Engineer: The target is methylmalonyl-CoA epimerase: MSEVCTVNYIDHVGVAVKDIEAALAFFKKVFDLPDAEIVLMEDQGVKATLIEVGQTRLELLEPTSPDTGVGKFIERRGEGLHHLAFNVTDIAGKLKTLQTLGVDLIDPTPREGLSGTIAFVHPRSVFGILTELVESVPE

The starting minibinder is: NKRPASPEELAEIEKTLREMRKEGKTFPEGVEFVRDFARRNGIEASEEEIEDAVMIMSPYSSQ

Backbone model:
């Protein structure tokens, strides 16, 4: 096990929005970003879309109700940057490495995400940034 | 008199919130748990601080 949590690249940046259809249309029109499918993730309280931007992705998140994590985020802080996701290899091993380094974890063990295996790092250990680790599903 | 949560109390709160999330408990149920925990243990916390603790422990899955 390494003494560091090596990051491969930025997998995506998550942005909380009030209206994902309007936001997607805005990014397509103003910044010439590609179209993307909107997916309802009921068990996670969001509608989400992943917009390809070069080698990374922009993830838009609309809460399904105000009584969700993203809904409360918007209530407290408004629309805006929600989280940063780092792509890693061997996410379970990387989580053990982070624990050894004294980094606080929201998810001490990996869980299933839409496009891979994920875990969140507590923002108090990362300068206030809600940070996600992602291990991609093999193609 | 009320005081901040100890590191051990924070760990217990966060563990319980993870379990509640796996069980499908709602955000308001998490808030009620933390409020009751703080009251029972003499922990000083505003409603905003309680809600923020639950919000931070309730990230959604992405991808």
């Amino acid at each position: 096990m390494s003494e560091v949590c090596t990051v491969n690249y930025i997998d995506h940046v998550g942005v909380a929005v009030k209206d994902i259809e309007a936001a997607l249309a805005f990014f397509k029109k103003v910044f010439d970003l590609p179209d993307a499918e909107i997916v309802l993730m009921e068990d996670q309280g969001v509608k989400a879309t992943l917009i390809e931007v070069g080698q990374t992705r922009l993830e838009l998140l609309e809460p399904t109700s105000p009584d969700t994590g993203v809904g409360k985020f918007i209530e407290r802080r408004g629309e805006g940057l929600h989280h940063l996701a780092f792509n890693v290899t061997d996410i379970a091993g990387k989580l053990k490495t982070l624990q050894t380094l004294g980094v606080d974890l929201i998810d001490p063990t990996p869980r299933e995400g839409l496009s891979g295996t994920i875990a969140f790092v507590h923002p108090r250990s990362v300068f206030g940034i809600l940070t996600e680790l992602v291990e991609s599903v093999p193609e | 008199n009320k005081r901040p949560a100890s590191p051990e109390e924070l760990a217990e709160i966060e563990k319980t919130l993870r379990e509640m999330r796996k069980e499908g408990k709602t955000f308001p149920e998490g808030v009620e748990f933390v409020r009751d925990f703080a009251r029972r243990n003499g922990i000083e916390a505003s409603e905003e601080e309680i809600e923020d603790a639950v919000m931070i422990m309730s990230p959604y899955s992405s991808q």

Where do they meet?

Analyst: The binder's first helix lies against target residues Leu105 to Pro108 and Arg124. Its second touches target Asp67 and Lys72, while its third meets target Lys72, Phe73, Arg76 and the patch around His122. Its closing loop reaches target Gln44, Glu59 and Phe120. All structures and outcomes here are computed predictions, untested by experiment.

Engineer: Is the Tyr60 to Arg variant a weaker or stronger partner?

Analyst: Stronger, the predictions say, so it becomes the incumbent. In the closing loop, tyrosine hydrogen-bonds to target Glu59. Arginine makes that a salt bridge and hydrogen-bonds to target Gln44 and, through its backbone, Arg111. Charge pairing probably helps, though the pose also shifts.

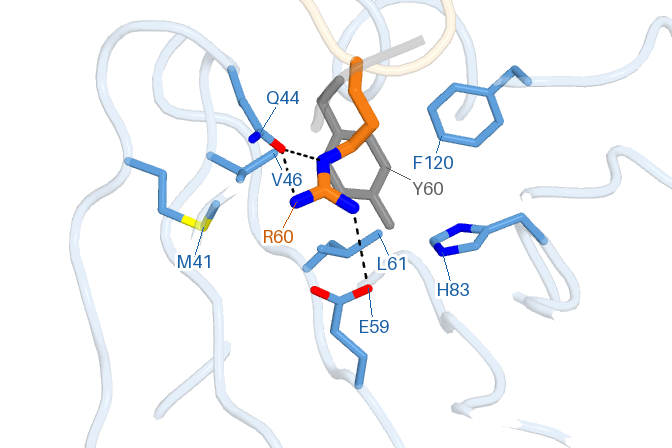
Tyr60 to Arg, old side chain gray and new orange, with target residues including Gln44, Glu59 and Phe120 in blue. Dashes in these pictures mark polar contacts in a single prediction; the description keeps to bonds found in a majority of the models.

Engineer: Do Leu10 to Glu, Phe27 to Asp and Met57 to Leu together improve affinity?

Analyst: No, predicted affinity drops sharply, and no reliable pose emerges. Leu10 has no steady contact, but Phe27 rests on target Lys72 and Met57 on target Ile106. Lost packing may matter, though no single replacement can be blamed.

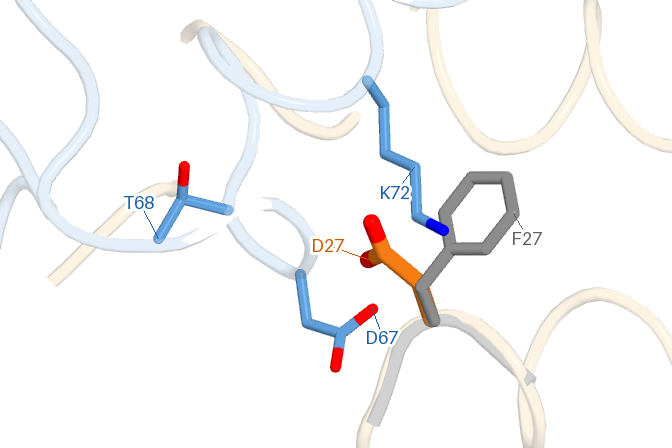
Phe27 to Asp, overlaid on the earlier pose, with target Asp67, Thr68 and Lys72.

Engineer: Would Ala11 to Glu make binding worse or better?

Analyst: Worse, as modelled. Neither residue at this first-helix position steadily touches the target. Binder Arg60 loses its backbone hydrogen bond to target Arg111, but nothing local explains the result.

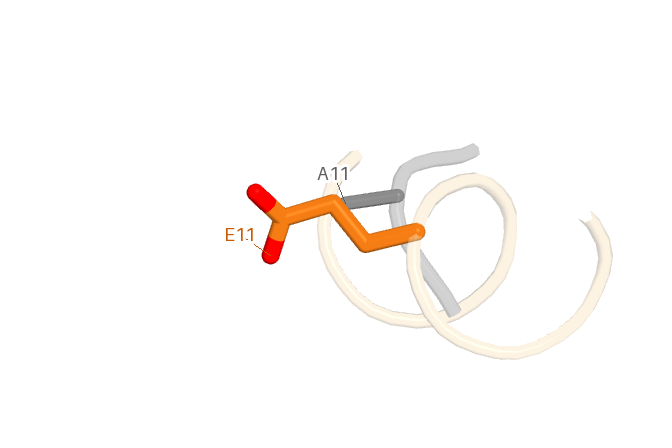
Ala11 to Glu, with no target residue near enough to draw.

Engineer: Would the Leu10 to Met variant bind less well than the incumbent?

Analyst: Yes, it is predicted to. Neither side chain makes a lasting contact from the first helix, so the interface offers no explanation.

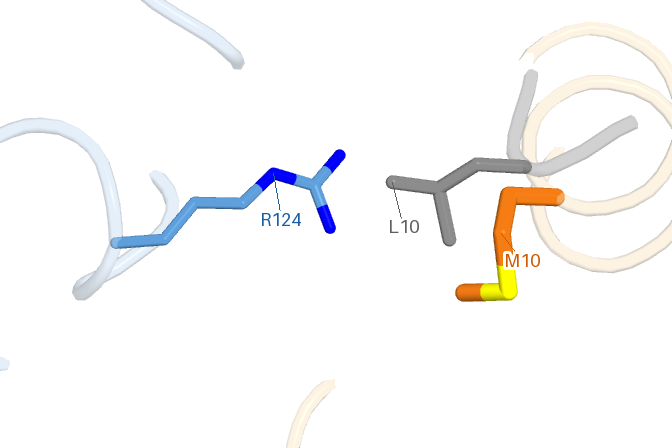
Leu10 to Met, with target Arg124.

Engineer: Is Ser61 to Lys beneficial, detrimental or neutral?

Analyst: Strongly detrimental in the prediction, with no dependable pose. Ser61 makes backbone hydrogen bonds with target Gln44 and Gly69, and a long, positive side chain may fit poorly where the loop lies so close.

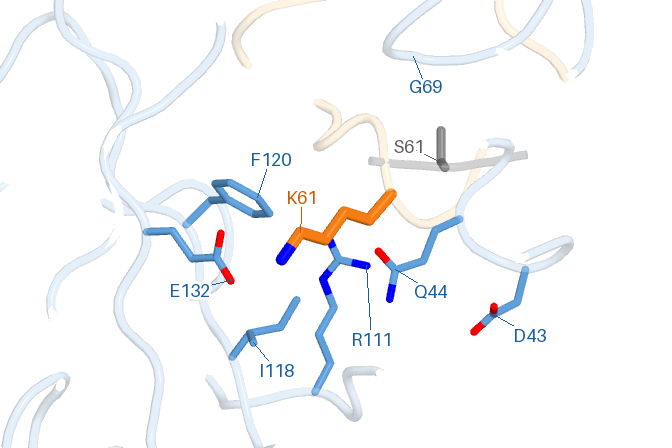
Ser61 to Lys, overlaid on the earlier pose, with target Gln44, Gly69 and Arg111.

Engineer: Does Ser58 to Met give a weaker or stronger partner?

Analyst: A much stronger one, by prediction, and it is carried forward. Either loop residue only grazes target Gly69. Elsewhere, binder Arg18 and Arg21 gain packing on target Ile106, and Arg21 on target Asp107, while a few other contacts disappear. The benefit may be indirect, perhaps through how the binder settles.

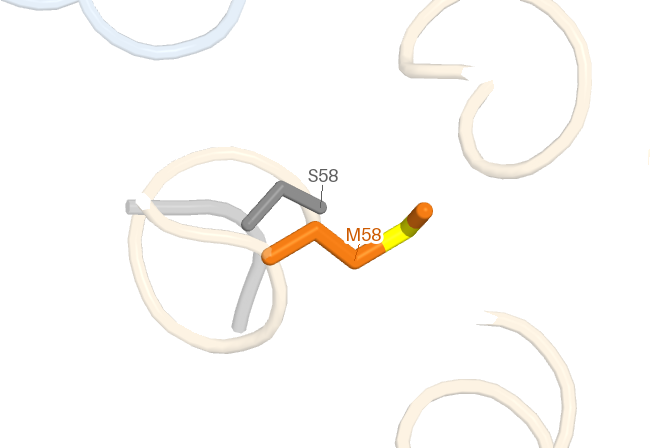
Ser58 to Met, with no target residue near enough to draw.

Engineer: Do Phe27 to Tyr, Glu48 to Asp and Ser61 to Gln improve affinity?

Analyst: No, computed affinity drops. Tyr27 keeps the ring's contacts, Asp48 gains a salt bridge to target Arg76, and Gln61 makes backbone bonds to target Gln44 and Gly69. However, binder Glu51 loses its bridge to target Arg76, and binder Arg21 its packing on target Asp107. The round doesn't isolate a cause.

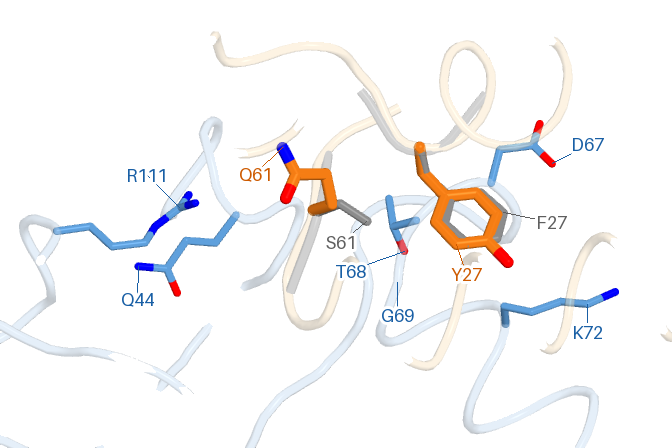
Phe27 to Tyr and Ser61 to Gln, with target Gln44, Asp67, Gly69 and Lys72.

Engineer: Would Arg21 to Gly, Glu51 to Arg and Pro59 to Arg make binding worse or better?

Analyst: Far worse, as modelled, leaving the pose uncertain. They remove Arg21's salt bridge to target Asp107, reverse a charge paired with target Lys72 and Arg76, and put a charge where proline meets hydrophobic target Ile106, Phe120 and Leu130. Any could hurt.

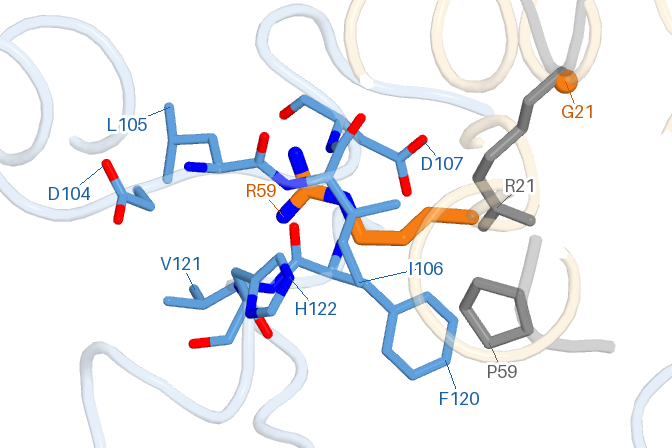
Arg21 to Gly and Pro59 to Arg, overlaid on the earlier pose, with target Ile106, Asp107 and Phe120.

Engineer: Would a variant with Glu14 to Asn, Asp52 to Ser and Met57 to Gly bind less well than the incumbent?

Analyst: Yes, far less well in the prediction, with no trustworthy pose. The acids that pair with target Arg124 and Arg76 are gone, and glycine may also loosen the third helix.

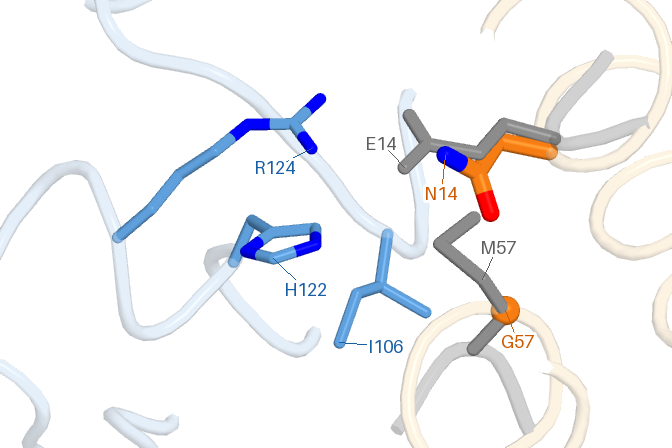
Glu14 to Asn and Met57 to Gly, overlaid on the earlier pose, with target Ile106, His122 and Arg124.

Engineer: Choose one label for Phe27 to Leu, Glu48 to Asp and Asp52 to Ala: beneficial, detrimental or neutral.

Analyst: Severely detrimental, as computed, and the binder cannot be placed reliably. Losing both the ring against target Asp67 to Gly69 and Asp52's bridge to target Arg76 is a plausible cause.

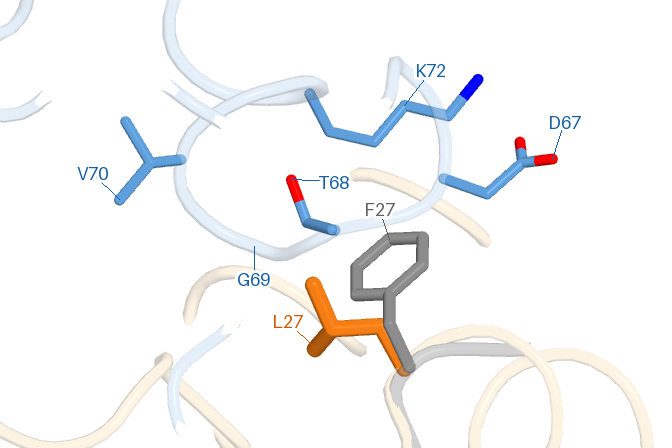
Phe27 to Leu, overlaid on the earlier pose, with target Asp67, Gly69 and Lys72.

Engineer: Is the Glu51 to Asp variant a weaker or stronger partner?

Analyst: Apparently neither, by prediction, so the incumbent stays. The shorter third-helix acid loses its bridge to target Arg76 but keeps the one to target Lys72, which may suffice.

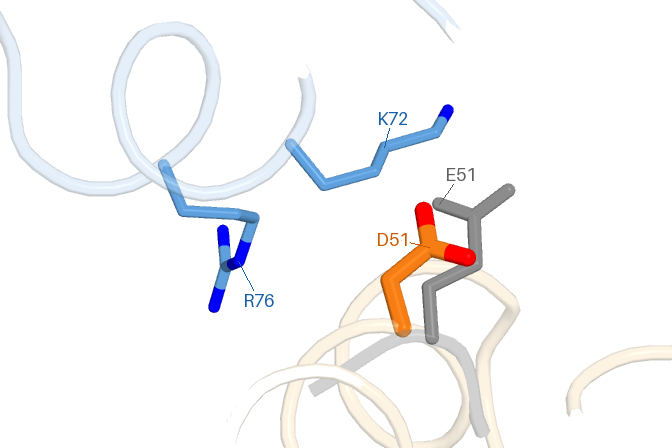
Glu51 to Asp, with target Lys72 and Arg76.

Engineer: Does Arg21 to Gln improve affinity?

Analyst: No, predicted affinity falls. From the first helix, arginine lies against target Ile106, Asp107 and Arg111, forming a salt bridge with Asp107. Glutamine only brushes them, presumably lacking the reach and charge.

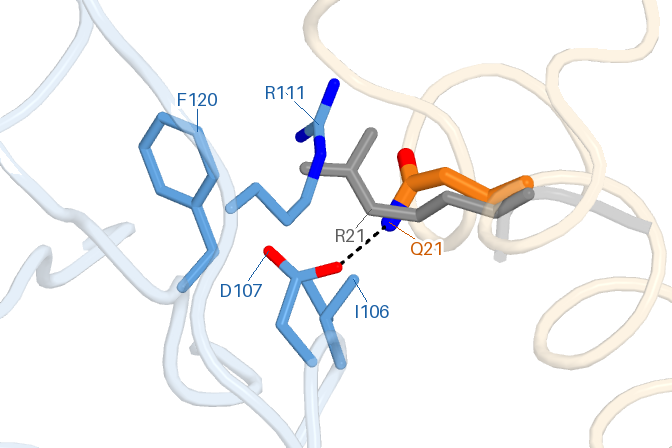
Arg21 to Gln, with target Ile106, Asp107 and Arg111.

Engineer: Would Glu48 to Asp, Glu51 to Asp and Asp52 to Glu make binding worse or better?

Analyst: Better, as modelled, and all three enter the incumbent. Asp48 trades packing on target Arg76 for a salt bridge and a backbone hydrogen bond. Asp51 bridges only target Lys72, while Glu52 reaches target Arg77 as well as Arg76. Binder Met55 also gains packing on that Arg76. With charge unchanged, the new lengths seem to suit this basic helix better.

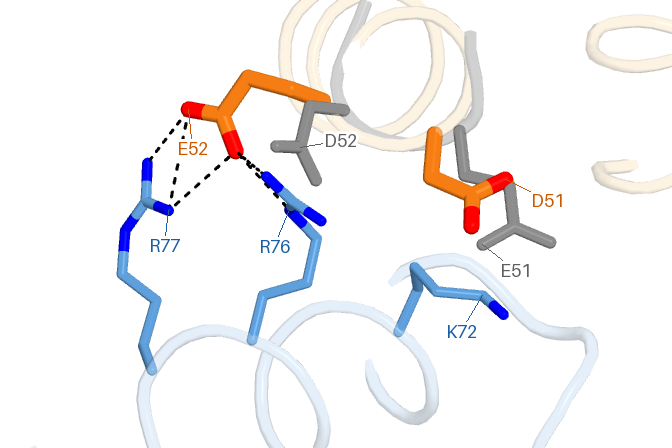
Glu51 to Asp and Asp52 to Glu, with target Lys72, Arg76 and Arg77.

Engineer: On this background, would the Ser61 to Lys variant bind less well than the incumbent?

Analyst: Yes, far less well, the prediction says. Lysine rests against target Asp43 and Gln44 but gives up serine's hydrogen bonds to target Gly69. Binder Ser62 and Gln63 lose their contacts too, suggesting that the tail is dislodged.

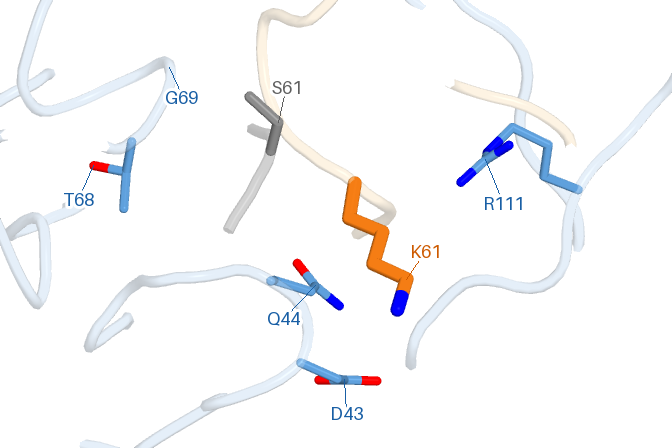
Ser61 to Lys, with target Asp43, Gln44 and Gly69.

Engineer: Are Phe27 to Leu, Asp51 to Met and Glu52 to Asn together beneficial, detrimental or neutral?

Analyst: Highly detrimental, as computed, with no convincing pose. The second helix loses its contacting ring, and the third loses acids paired with target Lys72, Arg76 and Arg77. Their shares of the damage can't be separated.

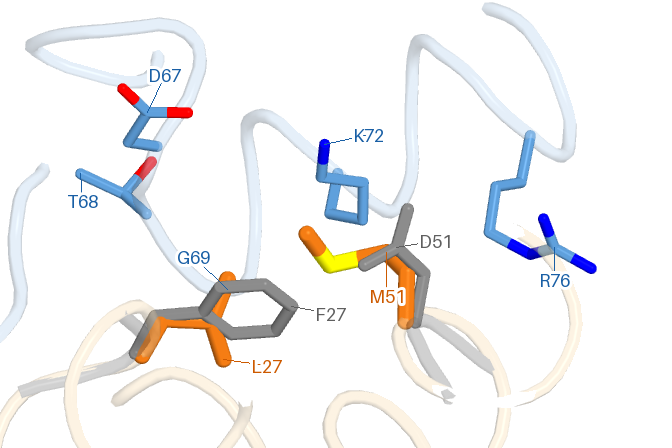
Phe27 to Leu and Asp51 to Met, overlaid on the earlier pose, with target Asp67, Lys72 and Arg76.

Engineer: Is the Arg60 to Ser variant a weaker or stronger partner?

Analyst: Weaker, it appears from the model. Serine hydrogen-bonds to the backbone of target Gln44 but lacks arginine's bridge to target Glu59 and its packing on target Leu61 and Phe120. The pose shifts and binder Ser62 bonds to that Glu59, seemingly without making up the loss.

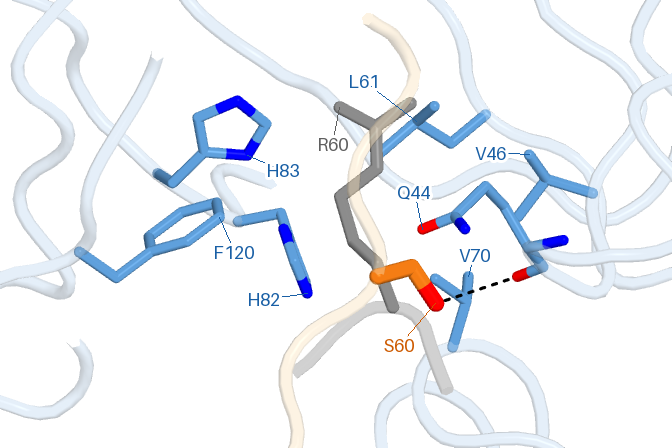
Arg60 to Ser, with target Gln44, Leu61 and Phe120.

Engineer: Does Arg21 to His improve affinity?

Analyst: No, affinity is expected to drop. Histidine hydrogen-bonds to target Asp107 and Arg111, but the salt bridge and the packing on target Ile106 vanish. As with glutamine, a shorter, largely uncharged side chain seems insufficient.

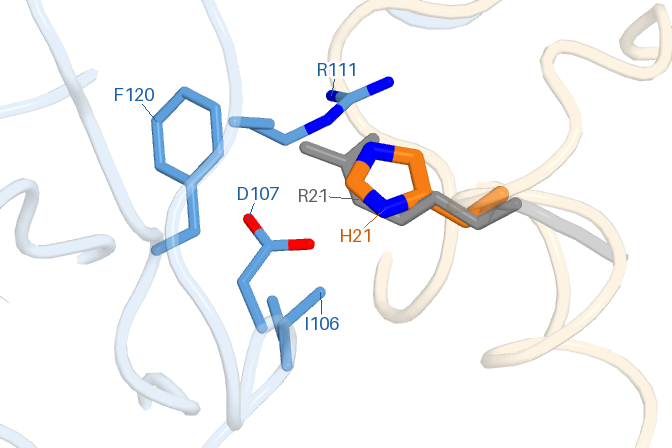
Arg21 to His, with target Ile106, Asp107 and Arg111.

Engineer: Would Arg60 to Tyr, restoring the starting residue, make binding worse or better?

Analyst: Much worse, by prediction. Tyrosine adds packing on target Val46, His82 and His83, but leaves target Phe120 and offers target Glu59 only a hydrogen bond. Binder Ser61 also loses its backbone bond to target Gly69. This supports a preference for positive charge here.

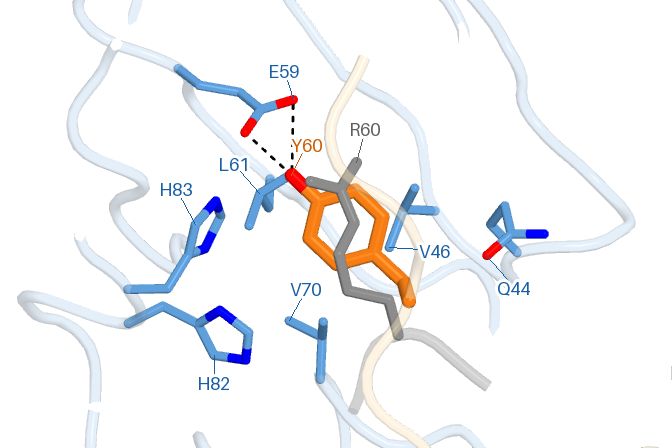
Arg60 to Tyr, with target Val46, Glu59, His82 and His83.

Engineer: Would the Asp48 to Glu variant bind less well than the incumbent?

Analyst: No, about as well in the model, and Asp48 stays. Glutamate keeps the backbone hydrogen bond to target Arg76 without the salt bridge, which may be dispensable because binder Glu52 also pairs with that arginine.

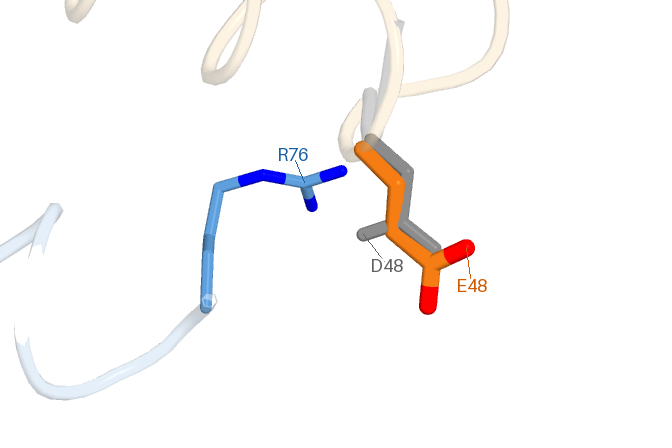
Asp48 to Glu, with target Arg76.

Engineer: Which design is best overall?

Analyst: The one combining Tyr60 to Arg, Ser58 to Met, Glu48 to Asp, Glu51 to Asp and Asp52 to Glu. It is predicted to bind far better than the start, with a confidently modelled interface.

Its sequence is: NKRPASPEELAEIEKTLREMRKEGKTFPEGVEFVRDFARRNGIEASEDEIDEAVMIMMPRSSQ

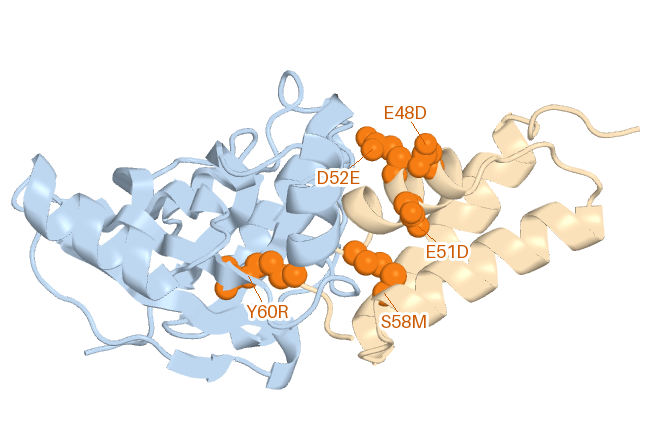
The whole final complex, target pale blue and binder pale orange, with side chains that differ from the start as orange spheres.

Engineer: What does this target want from a binder?

Analyst: The predictions favor arginines at binder positions 60 and 21, pairing with target Glu59 and Asp107 while packing on nearby hydrophobic residues. They favor methionine over serine at 58, despite little direct contact, and serine at 61 against target Gly69.

They also favor acids at binder positions 48, 51 and 52, facing target Lys72, Arg76 and Arg77. Either acid serves at 48 or 51, which hints that the longer Glu52 matters, though it is never tried alone. Binder Glu14, Phe27 and Pro59 look worth keeping for their salt bridge or packing, but that evidence comes only from combined replacements.

The predictions argue against lysine at 61, shorter or neutral substitutes for either arginine, and stripping acids from the third helix. Even positions without steady contacts deserve care, since methionine at 10 and glutamate at 11 both weaken predicted binding.